# Nanobody design against a ComEA family DNA-binding protein

The site on this ComEA family DNA-binding protein from Gammaproteobacteria poses a mixed chemical problem. Acidic side chains sit close to lysines and tyrosines on a surface of helices and loops, so a binder must compensate for the water it displaces from charged groups while also accommodating aromatic rings. Nothing here is tested at the bench: all structures and effects on binding are computed.

Target sequence: MALSLLSGVMPGSASRVHAQDKTPPPAVAAVNINKADAATLASNLKGVGEARAQDIVRYREAYGPFKSVDEITEVKGIGMATLDENRARITLE

Starting nanobody: QVQLVESGGGLVQAGGSLRLSCAASGIIFSSYSMAWYRQDPGKQRALVARILRSGSTIYDDSVKGRFTISRDNAKNTVHLQMNSLKPEDTAVYYCNARNPELGLEYWGQGTQVTVSS

This is the structural model for those sequences.
């Protein structure tokens, strides 16, 4: 029966926007501050340029992996405003 | 002249408590993040707890729920309340003061904590 094939493909599943877009809005891309290199950190963190991204890497090499997101404020030039702007962009894993 | 002076270490039975204190002089205390580190023989110093300039705290997983770091900016002191002590908590504990913006870091001389079984 041709309708049987259409029900498997067309209704709601056939690329109508509902099936494709049931997911939440796109999440902000997150960067792992314990693993990403300086270039990746600079590309993904707002208000963090290459020099500051290198300081993040130097910090974790000297003091070990970050144990919380708030610990990023221990890096010179990264204050609470920068942290708050980037909270959704940061993961430790 | 900067000084960090630890006190409150000593010998305690397992399950007991100690309160470490660190008195800071020669710095603008509120501008520093404060921490306690421990050192085992032959190893690098390891973070136990840190209290940020904001008051946010960070703990090593092995001490969460047992240790509490606090600071008193009026008295220029940082404390580590150590509860439910275990023999593996035996180490030299160091006070650390760090100012990220000026690139300054200071260490105390350390205080011995010994937990007997």

Numbering is sequential along each chain and follows no antibody scheme. All changes are in the nanobody, and each round is compared with the parent sequence, the best design up to that point.

Round 1. R98S is predicted to bind far more weakly. In the parent, Arg98 of CDR3 packs against target Tyr63 and holds target Glu74 through a salt bridge and a hydrogen bond to its backbone. Serine has neither the reach nor the charge for this, which probably explains why the variant has no reliable pose.

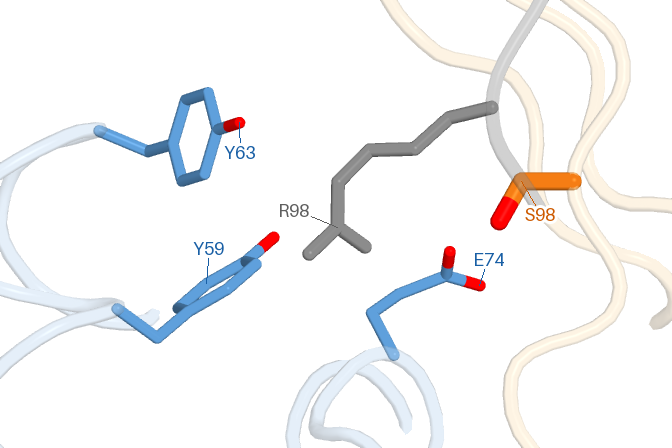
R98S with target Tyr59, Tyr63 and Glu74; in the close-ups, old side chains are gray, new ones orange and target residues blue. In every panel, a dashed line is a polar contact in that particular model; some don't hold up in repeat predictions, and the text doesn't count them.

Round 2. R98M with P100A ranks far lower, and its placement is uncertain. Methionine keeps much of arginine's length but cannot form a salt bridge. Alanine replaces a CDR3 proline that rests on target Glu74, so either change could contribute.

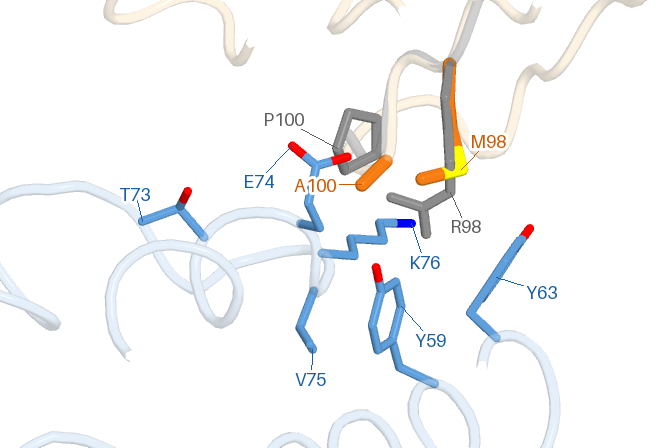
R98M and P100A laid onto the parent's pose, near target Tyr59, Tyr63 and Glu74.

Round 3. With R53N, predicted affinity decreases. Arg53 of CDR2 hydrogen-bonds to the backbone of target Thr73. Asparagine can also donate hydrogen bonds, but it is shorter and neutral, and may fail to reach. No dependable pose is available to confirm this.

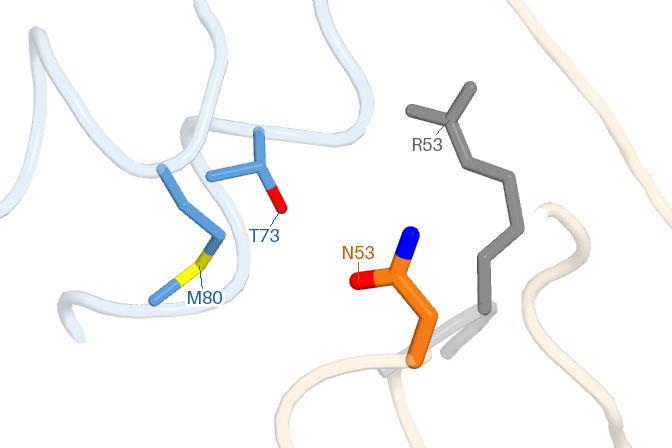
R53N with target Thr73 and Met80.

Round 4. The CDR2 combination R50K, L52I, R53K and S56E ranks lower. In the parent, Arg50 pairs with target Glu74, Leu52 lies against target Asp70 and Glu74, and Ser56 hydrogen-bonds to Asp70. The lysines preserve charge but alter hydrogen-bond geometry, and the new glutamate could repel Asp70. The pose is unresolved, and no single change can be blamed.

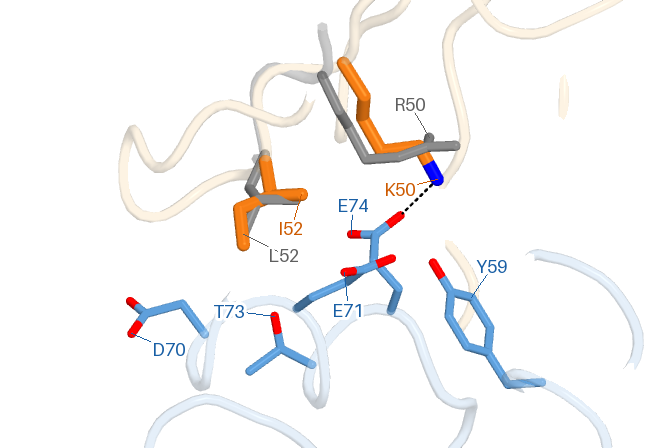
R50K and L52I with target Asp70, Glu71 and Glu74.

Round 5. Together, S33D, L52P, R53Y and I58L are predicted to be strongly deleterious, leaving no credible pose. Ser33 of CDR1 hydrogen-bonds to target Glu74, so aspartate there would bring like charges together. Proline may distort CDR2, tyrosine removes a positive charge, and leucine reshapes the side chain lying on target Lys67 and Glu71.

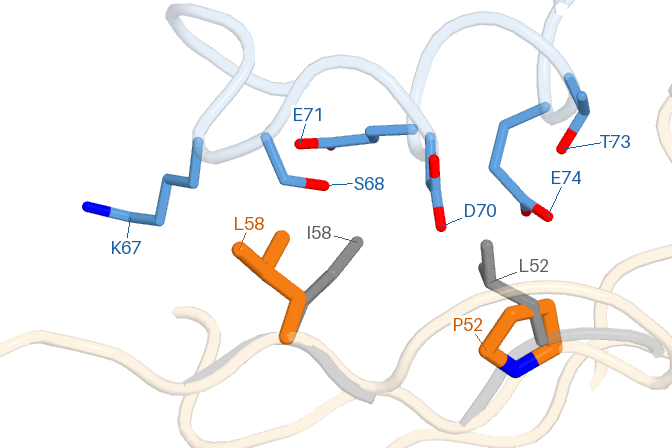
L52P and I58L laid onto the parent's pose, near target Lys67, Asp70, Glu71 and Glu74.

Round 6. S56Y with I58K ranks far lower and cannot be placed with confidence. Tyrosine may be too bulky for the spot where Ser56 meets target Asp70, while the new lysine would put a positive charge beside target Lys67.

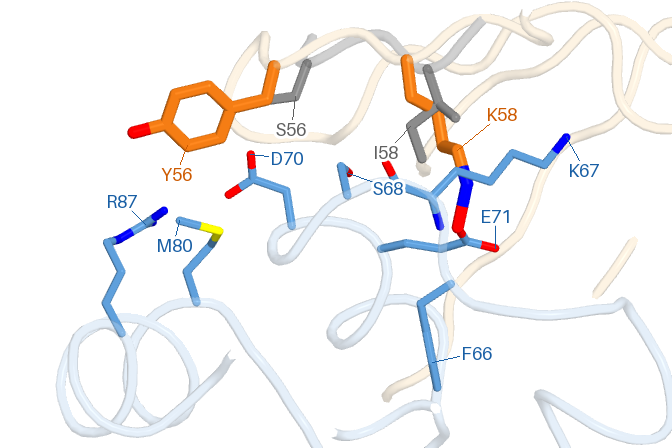
S56Y and I58K with target Lys67, Asp70 and Glu71.

Round 7. S56A with I58V is predicted to bind more tightly and becomes the parent sequence. Ala56 packs against target Asp70 in place of the hydrogen bond, and Val58 keeps isoleucine's contacts with target Lys67 and Glu71. Nanobody Arg50 also gains a salt bridge to Glu71. The smaller side chains may let CDR2 settle closer.

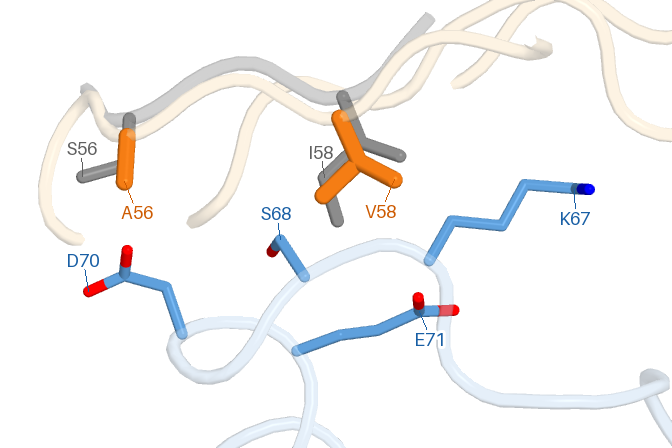
S56A and I58V with target Lys67, Ser68, Asp70 and Glu71.

Round 8. The reversion A56S ranks lower. Serine regains its hydrogen bond to target Asp70, but nanobody Asp60, Arg98 and Glu105 lose contacts with target Lys67, Tyr59 and Tyr63, respectively. Alanine is favored in this background, perhaps because the restored bond comes with a small shift of the whole binder.

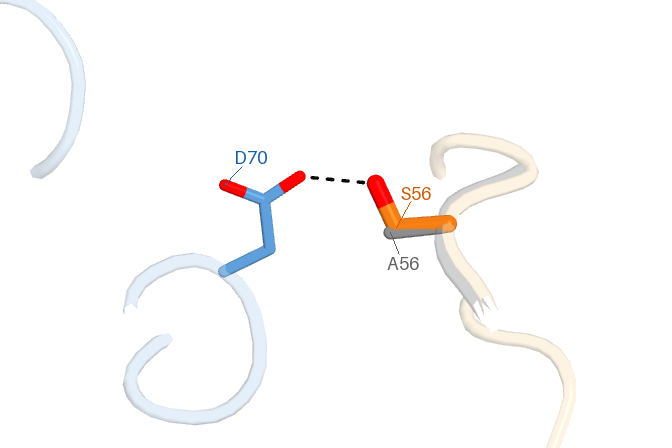
A56S beside target Asp70, with the old binder laid onto the new pose.

Round 9. Predicted affinity decreases sharply with L52G and V58I, and the pose becomes uncertain. Glycine removes the side chain covering target Asp70 and Glu74. That seems the larger disturbance, since isoleucine at 58 is accommodated in the starting design, but the effects are not separated.

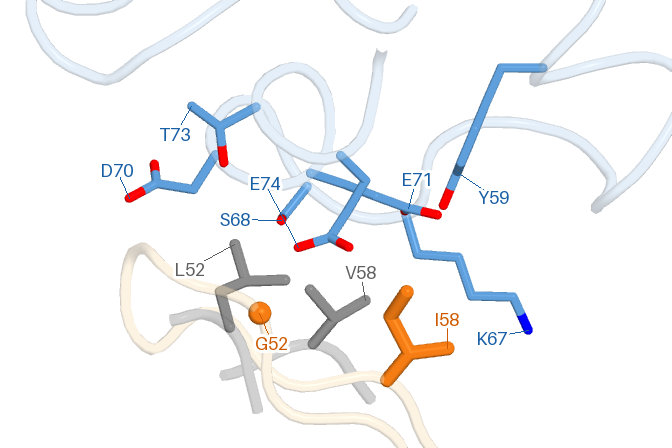
L52G and V58I with target Lys67, Asp70, Glu71 and Glu74.

Round 10. L52Y, T57L, R98W and E101D rank far lower as a set, with no trustworthy pose. Tryptophan cannot reproduce the salt bridge from Arg98 to target Glu74, and tyrosine may crowd the space Leu52 fills. Aspartate shortens a side chain that reaches target Lys76 and the Gly77 backbone, whereas Thr57 only grazes target Ser68.

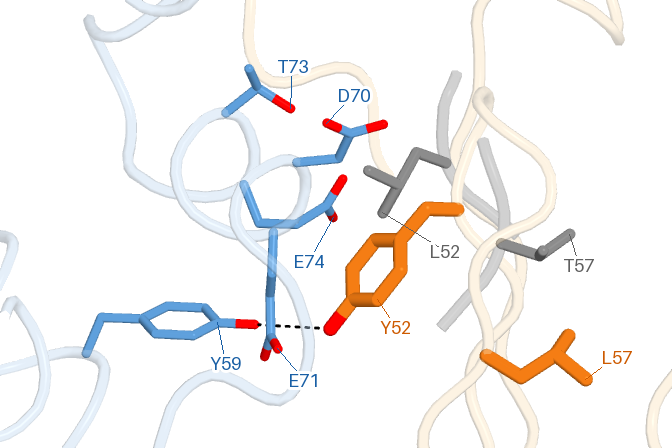
L52Y and T57L with target Asp70, Glu71 and Glu74.

Round 11. S31D, A56S, P100G and G103F together are predicted to bind far more tightly and are all carried forward. Gly103 in CDR3 has no steady contact, but Phe103 lies against target Arg58, Tyr59, Ala62 and Tyr63, a helical patch well suited to an aromatic ring. Gly100 only brushes the target, Ser56 again hydrogen-bonds to target Asp70, and position 31 stays out of contact. Nanobody Arg53 gains a salt bridge to target Glu74, while Ser33 loses its hydrogen bond there and Asp60 its salt bridge to target Lys67. The new aromatic packing is a plausible source of the gain, though no variant isolates it.

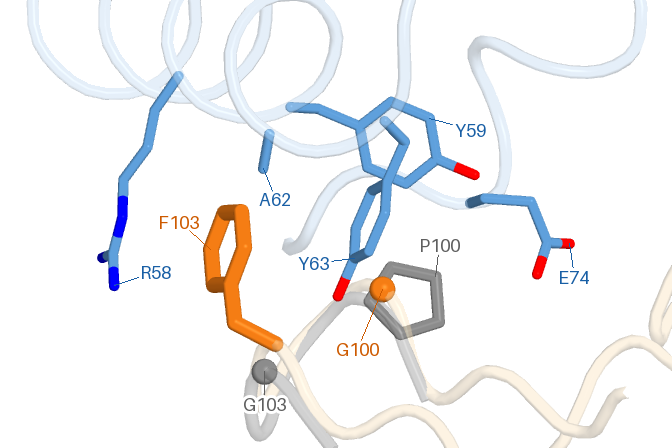
P100G and G103F with target Arg58, Tyr59, Ala62, Tyr63 and Glu74, the old binder laid onto the new pose.

Round 12. R98V is predicted to be highly deleterious. Arg98 now packs on target Tyr59 and Tyr63 and hydrogen-bonds to Tyr59. Short, nonpolar valine is unlikely to do either job, and no reliable pose remains even with Phe103 present.

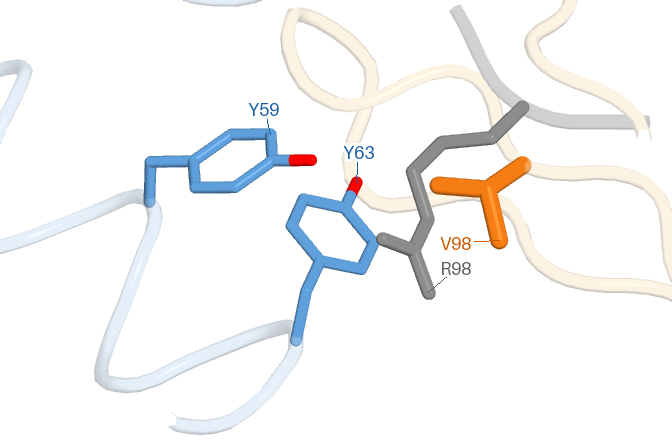
R98V with target Tyr59 and Tyr63.

Round 13. S33A ranks higher and is adopted into the parent sequence. Both residues make only marginal contact with target Glu74, so alanine may help by removing a hydroxyl that no longer has a partner on the target. Elsewhere, nanobody Arg98 gains a salt bridge to target Glu71 as Val58 loses contact with it, and the backbone of nanobody Leu104 hydrogen-bonds to target Tyr63.

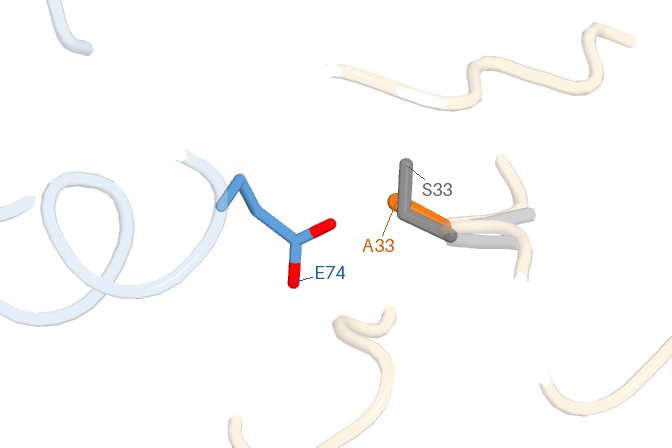
S33A beside target Glu74.

Round 14. Predicted affinity decreases steeply with the reversion G100P. Proline packs on target Tyr59 and Glu74, but nanobody Arg98 and Phe103 both lose their hold on Tyr59. Glycine probably gives CDR3 the room or flexibility to seat those larger side chains.

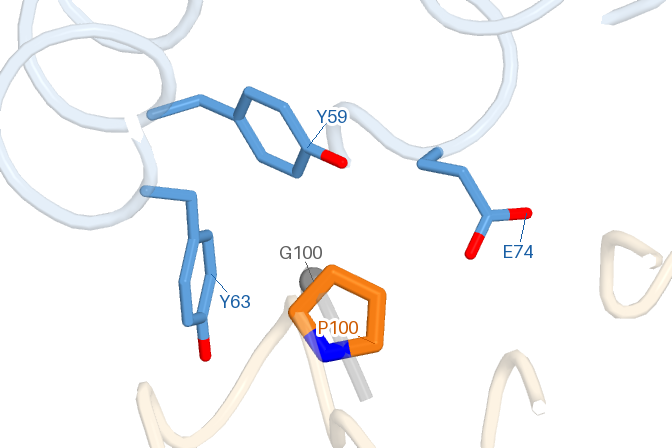
G100P with target Tyr59, Tyr63 and Glu74.

Round 15. A33I ranks far lower. Isoleucine packs against target Glu74 and nanobody Arg50 gains a salt bridge to target Glu71, so the contacts do not explain the loss. A bulky nonpolar group may shield the Glu74 carboxylate from water without compensating it.

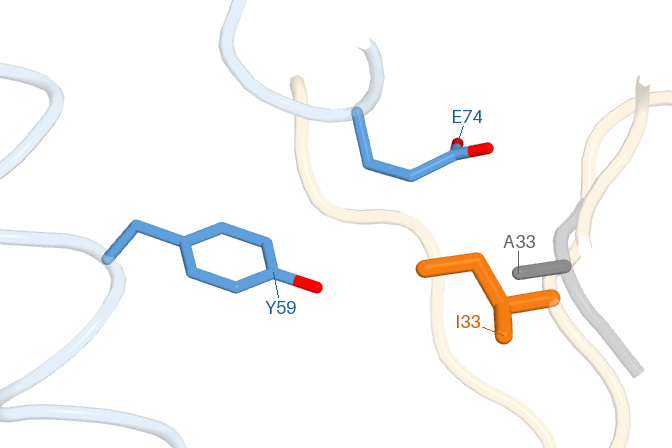
A33I with target Tyr59 and Glu74.

Round 16. The combination R53A, R98H, E101I and F103L is predicted to bind much more weakly, and its pose is undetermined. It removes the arginines paired with target Glu74 and Glu71, the glutamate beside target Lys76 and the ring on the tyrosine patch. Their separate costs are unknown.

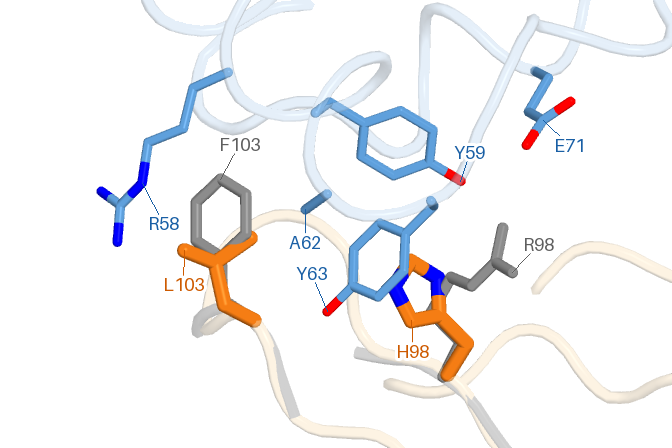
R98H and F103L laid onto the parent's pose, near target Arg58, Tyr59, Ala62, Tyr63 and Glu71.

Round 17. A33S, R53N, G100E and E101V rank far lower together. The nanobody adopts a different pose in which none of these positions touches the target steadily. Losing the grip of Arg53 on target Thr73 and Glu74, while adding a negative charge near Glu74, may disfavor the earlier arrangement.

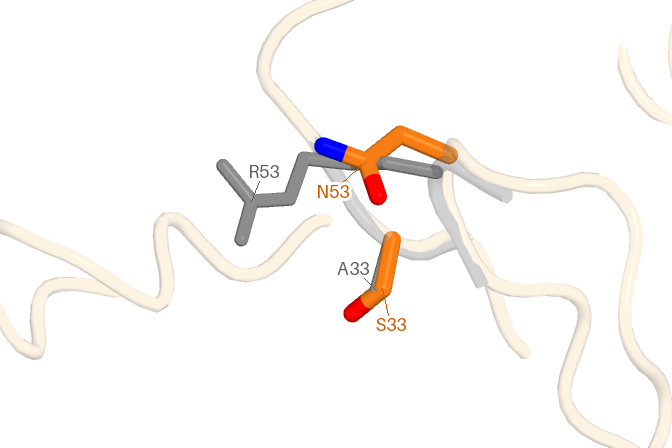
A33S and R53N with the old binder laid onto the new pose, where no target residue is close enough to draw.

The best design is that of round 13, carrying S31D, S33A, I58V, P100G and G103F. It ranks far higher than the starting nanobody, and its interface is predicted with confidence.

Final sequence: QVQLVESGGGLVQAGGSLRLSCAASGIIFSDYAMAWYRQDPGKQRALVARILRSGSTVYDDSVKGRFTISRDNAKNTVHLQMNSLKPEDTAVYYCNARNGELFLEYWGQGTQVTVSS

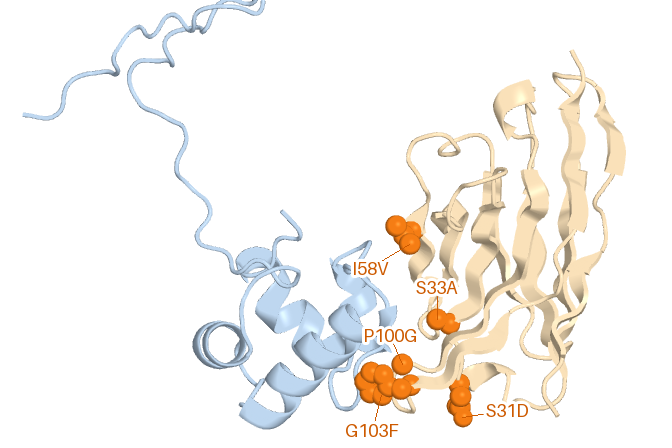
The final complex, with the target pale blue, the nanobody pale orange and side chains that differ from the start as orange spheres.

## What the predictions favor

The predictions favor arginines facing the target's glutamates. Nanobody Arg98 spans target Tyr59, Tyr63 and Glu71, and Arg53 holds target Thr73 and Glu74. Every variant replacing either ranks lower, including those with no other change.

Around them, the modelled interface uses Phe103 on the target's tyrosine patch, Leu52 across its acidic residues and Val58 against its Lys67 and Ser68, although these nanobody residues are varied only in combination. Small side chains suit the neighboring nanobody positions: alanine at 33, glycine at 100 alongside Phe103, and alanine or serine at 56. Alanine ranks higher in the direct comparison at 56, while the final design carries serine.

The predictions argue against bulk at 33 and against proline at 100 once Phe103 is present. More tentatively, they disfavor new negative charges facing target Asp70 or Glu74. An added contact is not enough by itself, particularly when it comes at the expense of CDR3 packing on the target's tyrosines.